Scientist: The target is BolA-like protein 2 from placental mammals, or possibly one domain of it: MELSSDYLREKLQRGLEAEHVEVEDTTLNRCATSFRVLVVSAKFEGKPLLQRHRLVNECLAEELPHIHAFEQKTLTPEQWTRERRK

The starting binder is this nanobody: EVQLLESGGGEVQPGGSLRLSCAASGFTLSDEFDSWYRQAPGKQREWVSTITYSGSTYYAESVKGRFTISRDNAKNTLYLQMSSLRAEDTAVYYCATIDLNGSGGRGTGSIYWGQGTLVTVKP

Folding the sequences together gives this model.
């Protein structure tokens, strides 16, 4: 299985109807594959952090078993707007 | 403290069945993303199956139709029902879980591993 930042970004965009997704490959030298993601989706509105992370995990259920370390940040569109105004 | 303990391994004839168990303590399996992996002698550890907190199940192609993952929330225990076992299924089987209790605003996925249980399929 080939895991790339572009592959993960596209799957997250479709699966969560996200308006913005950033995927960073954080694999360290000589270490197993690692990623950090930022996902902005209206599907996160009204959900506590654990439930938002669960939505991302479900979207990537087939990929996560092959990823050594996975970090995620899940924002609503309103939260994303606030963070970008800096 | 998170702990995972596998059991149920043993010797079985080709075509036989086994059910593996993984008892969890220190966290709740139904809140997690739980998996089975296996490692045959001299080979890399490979993914076998996953069950999500919502109950969706996924399988490696090599085991589809033969293995069934399940979870008993009341017993906080993960299971792998193995059927139609073949010699190539001989391996140490590990349960693993992803920590969904990452830091606020950014989840940190760490995989916690059990110690493994040996499955031997004998000719």
């Amino acid at each position: 299985m080939e895991l790339s930042s572009d592959y993960l970004r596209e799957k997250l965009q479709r699966g969560l109807e996200a308006e913005h997704v950033e995927v960073e490959d954080t694999t360290l030298n000589r270490c197993a594959t690692s990623f950090r993601v930022l996902v902005v989706s209206a599907k996160f509105e009204g959900k506590p952090l654990l439930q938002r992370h669960r939505l991302v995990n479900e979207c990537l259920a087939e990929e996560l078993p092959h990823i050594h370390a996975f970090e995620q940040k899940t924002l609503t569109p309103e939260q994303w707007t606030r963070e970008r105004r800096k | 403290e998170v702990q995972l303990l596998e059991s149920g391994g043993g010797e079985v004839q080709p075509g036989g069945s086994l059910r593996l168990s993984c008892a969890a303590s220190g966290f709740t399996l139904s809140d997690e993303f739980d998996s089975w992996y296996r490692q045959a002698p001299g080979k890399q550890r490979e993914w076998v199956s996953t069950i999500t907190y919502s109950g969706s199940t996924y399988y490696a192609e090599s085991v589809k139709g033969r293995f069934t993952i399940s979870r008993d929330n009341a017993k906080n225990t993960l299971y792998l029902q193995m059927s139609s076992l073949r010699a190539e299924d001989t391996a140490v089987y590990y349960c693993a879980t992803i920590d969904l209790n990452g830091s606020g605003g950014r989840g940190t996925g760490s995989i916690y591993w059990g110690q493994g249980t040996l499955v031997t399929v004998k000719p």

Which part of the target are we looking at?

Colleague: A helical stretch from L49 to H66, the loop residues I67 and H68, and strand residues R36 and A69 to K73. Numbering runs sequentially along each chain, with no antibody scheme. Every structure and every effect on binding we discuss is computed, not measured.

Scientist: What does T52Y do in the binder's CDR2?

Colleague: It lowers predicted affinity. A small hydroxyl side chain becomes a large aromatic one, but neither the start nor the mutant has a reliable placement on the target, so contacts can't explain the difference. T52 stays.

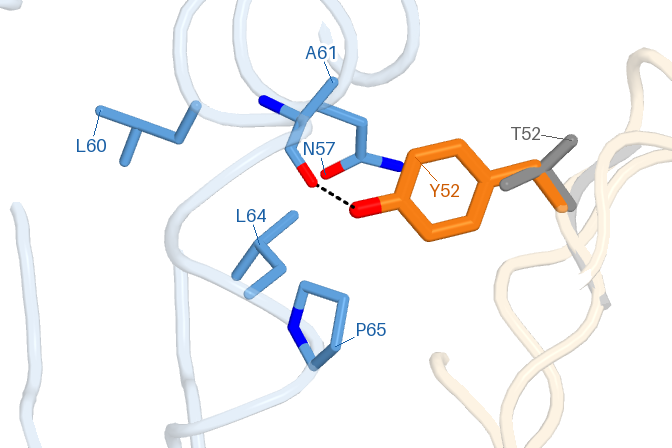
T52Y with the old binder laid onto the new pose, showing the old side chain in gray, the new one in orange and target N57, L60, A61, L64 and P65 in blue. Throughout, dashed lines are the polar contacts of just the one model drawn; the text counts only contacts that most of the models share.

Scientist: And F33I, in CDR1?

Colleague: Predicted affinity increases, making this the best design so far. The binder now takes a defined position, with I33 resting against target N57. A compact, branched side chain may fit against this helix more easily than a phenyl ring.

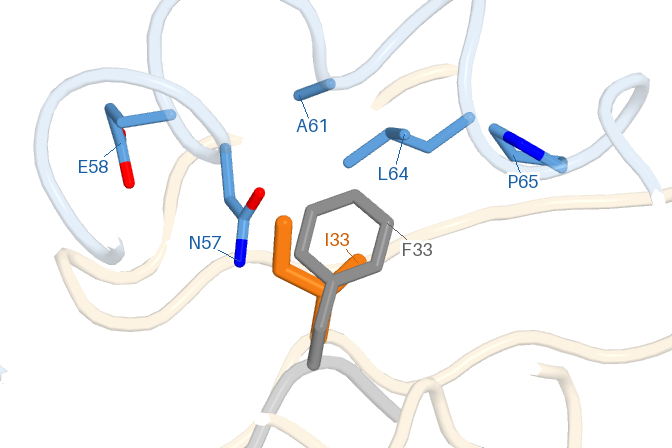
F33I beside target N57, E58, A61, L64 and P65.

Scientist: Keeping I33, what about I98F in CDR3?

Colleague: Predicted affinity decreases sharply. I98 only grazes target L64, and with phenylalanine the placement becomes uncertain. A light contact need not mean there is room for a ring, so size or shape may be the problem.

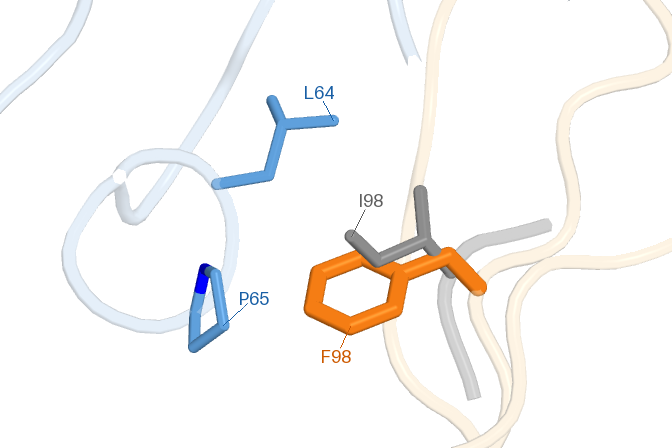
I98F near target L64 and P65.

Scientist: How does G107L, in the same loop, fare?

Colleague: Its predicted affinity is far lower. G107 brushes target H53, F70 and Q72, while the mutant has no dependable pose. Glycine lets a backbone bend and approach closely, which leucine could obstruct.

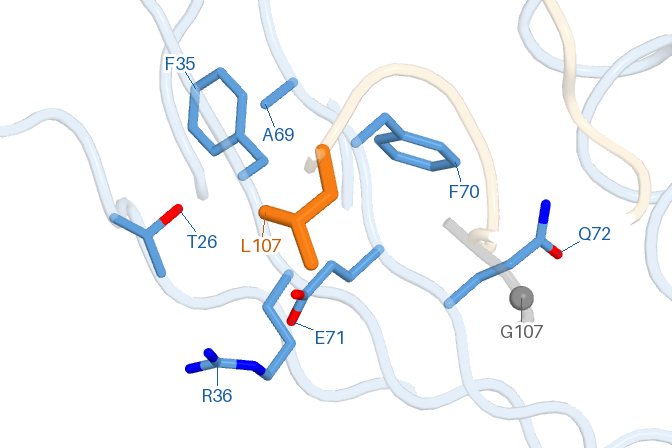
The G107L mutant laid onto the earlier design's pose, with target T26, F35, R36 and A69 to Q72.

Scientist: What happens with Y58L in CDR2?

Colleague: There is a large decrease in predicted affinity. The binder's Y58 lies against target A61 and E62, and leucine leaves the complex unresolved. It keeps hydrophobic character but may lack the flat surface that suits this patch.

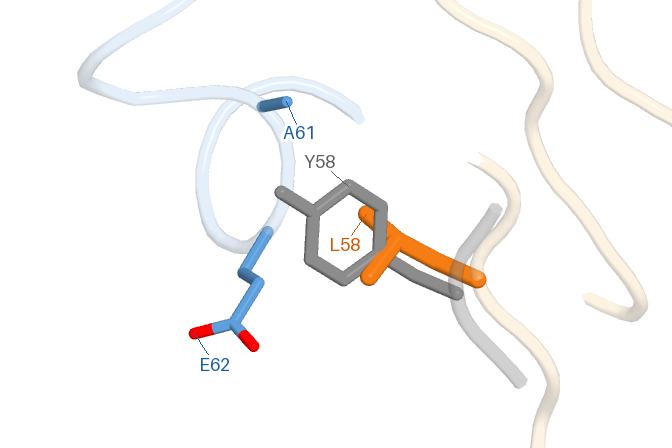
Y58L next to target A61 and E62.

Scientist: And N101G in CDR3?

Colleague: Predicted affinity is much lower, and the binder's position is no longer clear. N101 has only a glancing contact with target L50, which hardly explains so large an effect. Glycine might make the loop too flexible.

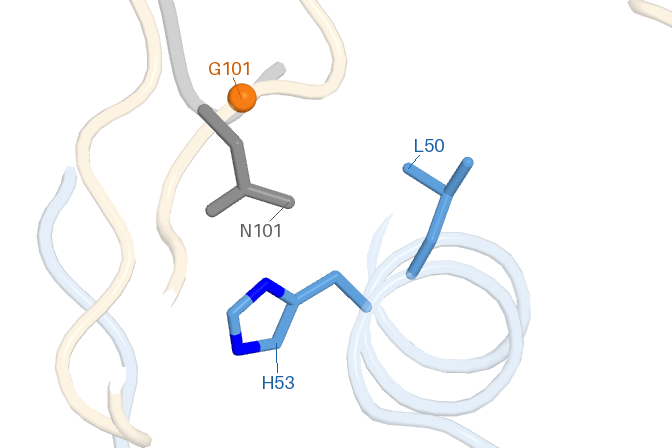
N101G with target L50 and H53.

Scientist: What about T50M in CDR2?

Colleague: That swap decreases predicted affinity greatly. The binder's T50 just reaches target A61 and P65, and the mutant can't be placed reliably. The longer methionine may crowd the helix.

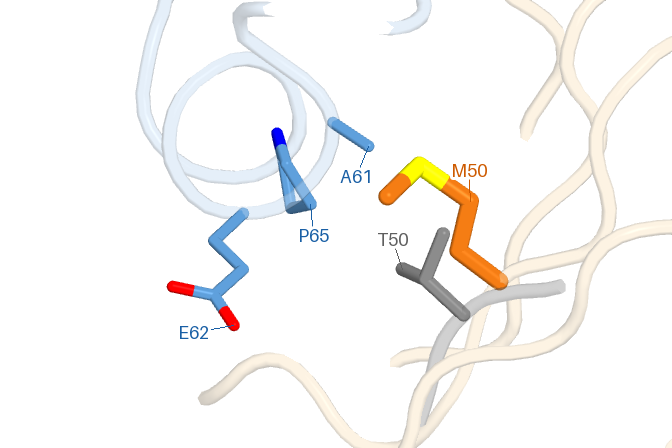
T50M near target A61, E62 and P65.

Scientist: How about Y53K, also in CDR2?

Colleague: Predicted affinity falls steeply. The binder's Y53 sits against target R54, N57 and E58 and hydrogen-bonds to N57, whereas lysine gives no settled pose. It removes both ring and hydroxyl, and its positive charge may be unwelcome near target R54.

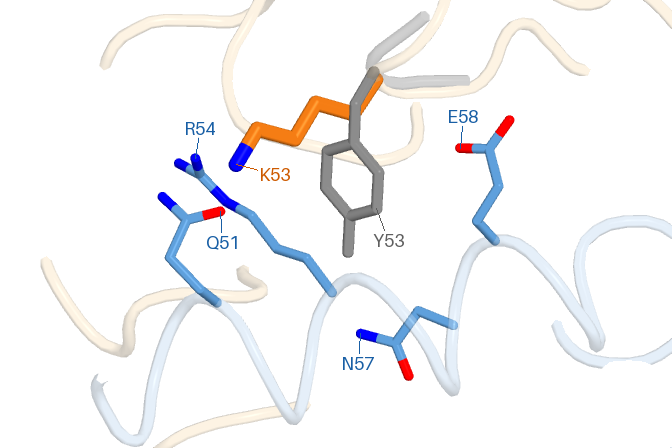
The Y53K mutant laid onto the earlier design's pose, with target Q51, R54, N57 and E58.

Scientist: Back at binder position 58, what does Y58N do?

Colleague: It gives far lower predicted affinity. Tyrosine's packing against target A61 and E62 gives way to an uncertain placement. Neither a smaller polar residue nor leucine substitutes for it, suggesting that the ring's breadth matters.

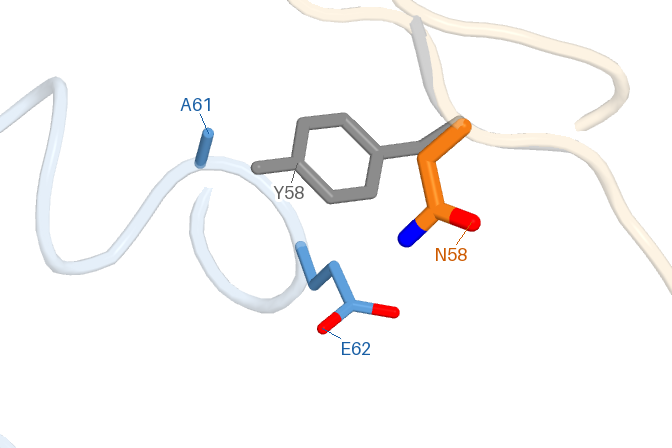
The Y58N mutant laid onto the earlier design's pose, with target A61 and E62.

Scientist: And T108H in CDR3?

Colleague: Predicted affinity decreases a great deal. T108 skims target F70 and E71, and the mutant lacks a trustworthy pose. Threonine favors an extended backbone, which may suit a position beside a strand. The best design so far still carries only F33I.

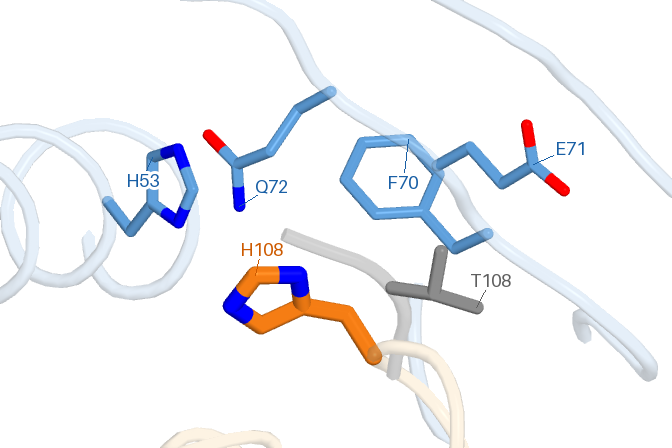
T108H beside target H53, F70, E71 and Q72.

Scientist: What does G102T do in that loop?

Colleague: It increases predicted affinity, and the swap is kept. G102 has no consistent target contact, but T102 packs against target L49 and H53 and hydrogen-bonds to that histidine. Its methyl and hydroxyl plausibly suit this partly greasy, partly polar patch. Elsewhere, binder L100 gains packing against target H53, while binder R106 comes near target R36, a potentially repulsive pairing.

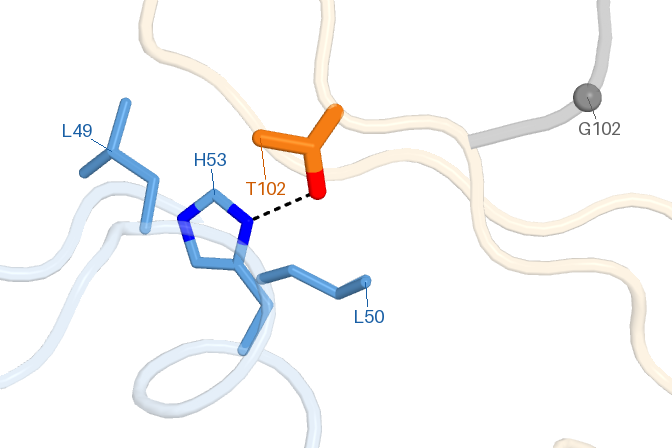
G102T with the old binder laid onto the new pose, showing target L49, L50 and H53.

Scientist: With T102 in place, how does I33H in CDR1 fare?

Colleague: Predicted affinity is far lower. In the best design so far, I33 nestles against target N57 and A61; with histidine, no clear pose emerges. Phenylalanine has the same difficulty, so this spot seems to prefer a branched aliphatic group to a ring.

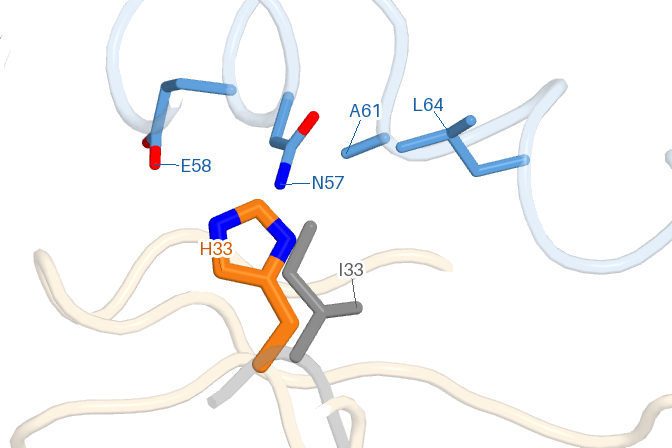
I33H among target N57, E58, A61 and L64.

Scientist: And Y53L in CDR2?

Colleague: A steep decrease in predicted affinity follows. Here binder Y53 packs along target R54, N57 and E58, with a hydrogen bond to N57 and a backbone hydrogen bond to E58. The leucine mutant's placement is doubtful, so hydrophobicity alone appears insufficient.

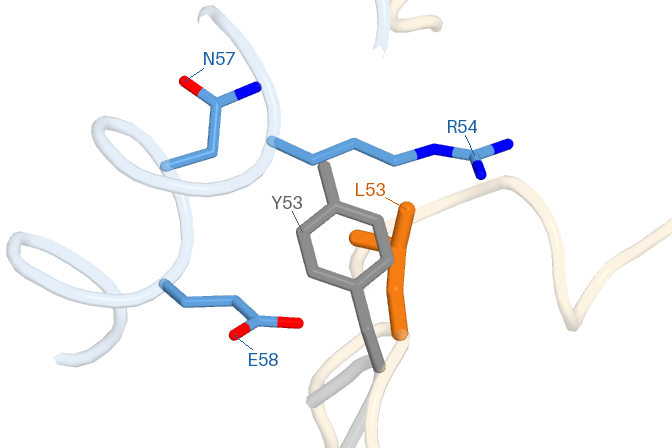
Y53L with target R54, N57 and E58.

Scientist: What about G109S in CDR3?

Colleague: Predicted affinity is much higher, and this becomes the best design so far. G109 only brushes target F70. S109 packs against it, forms a backbone-to-backbone hydrogen bond with it, and hydrogen-bonds to target N57. Binder I98 and I111 also gain packing against target P65. Serine may steady the loop by linking it to both strand and helix.

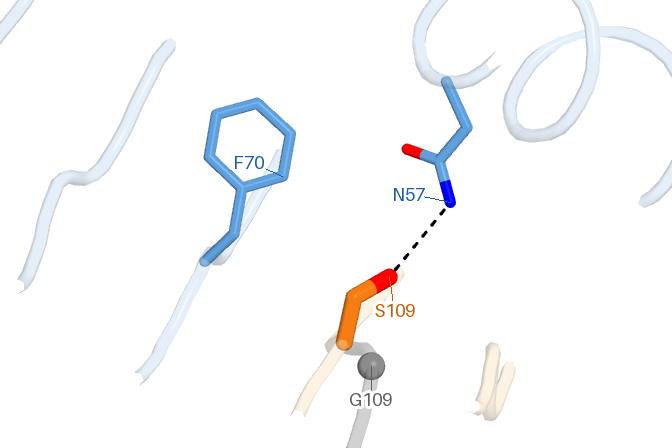
G109S beside target N57 and F70.

Scientist: On that background, what does Y53H do in CDR2?

Colleague: Predicted affinity decreases, so tyrosine stays. The binder's new histidine still packs against target R54 and makes a hydrogen bond to E58, but loses tyrosine's packing with N57 and E58 and its bond to N57. A smaller polar ring seems to do only part of the job.

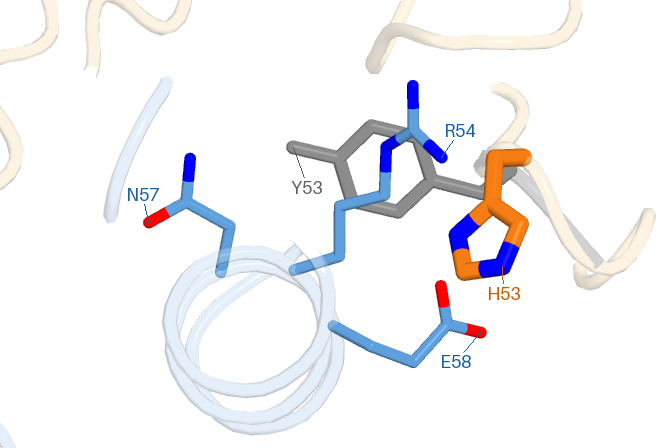
Y53H near target R54, N57 and E58.

Scientist: And S109R in CDR3?

Colleague: Predicted affinity drops sharply. Arginine hydrogen-bonds to the backbone of target I67 and H68, replacing serine's contacts with N57 and F70. Binder T102 gains packing with target L50, but binder Y37 loses its packing with target P65, and binder I98 with L64 and P65. The long side chain probably displaces its neighbors, costing more than its new bonds return.

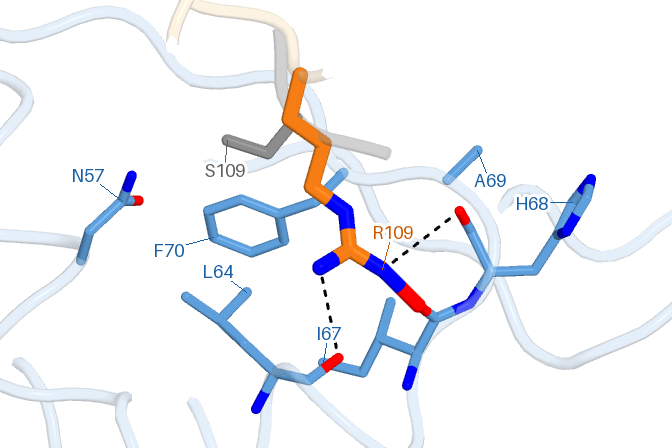
S109R with target N57, L64 and I67 to F70.

Scientist: Which design is best overall?

Colleague: The one carrying F33I, G102T and G109S, with a confidently modelled interface and much higher predicted affinity than the start: EVQLLESGGGEVQPGGSLRLSCAASGFTLSDEIDSWYRQAPGKQREWVSTITYSGSTYYAESVKGRFTISRDNAKNTLYLQMSSLRAEDTAVYYCATIDLNTSGGRGTSSIYWGQGTLVTVKP

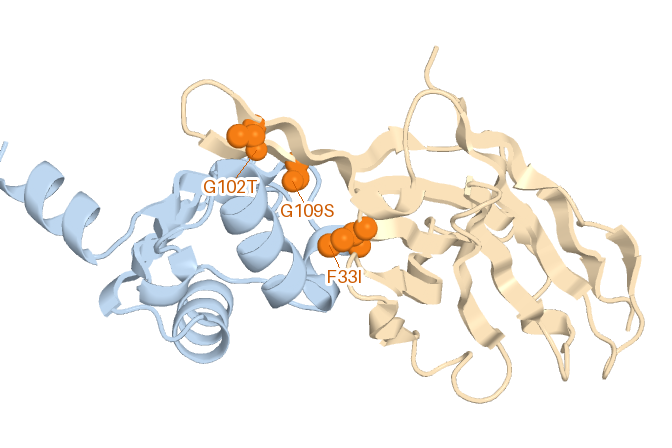
The whole final complex, with the target pale blue, the binder pale orange and side chains that differ from the start as orange spheres.

Scientist: So what does this target want from a binder?

Colleague: Along the helical face, the predictions favor isoleucine at binder position 33 and tyrosines at 53 and 58, together covering target R54, N57, E58, A61 and E62. Polar contacts surround them: binder D31 forms a salt bridge with target R54, and binder T52 and S54 hydrogen-bond to target E58. Binder Y37, W47, I98 and I111 gather around target P65, while binder L100 covers target L50, H53 and R54.

In CDR3, they favor small hydroxyl side chains: threonine at 102 for target L49 and H53, and serine at 109 for target N57 and F70. Binder G107 and S109 pair with the target strand through backbone hydrogen bonds, with T108 against target E71. Binder R106 forms a salt bridge with E71 too, though it lies near the target's positive R36 and K73, and no swap tests its value.

The predictions disfavor rings at binder position 33, added bulk at 50, 52, 98, 107 and 108, arginine at 109, and the tested replacements for Y53 and Y58. Glycine needs judging by position: it is preferred to leucine at 107, but small polar side chains do better at 101, 102 and 109.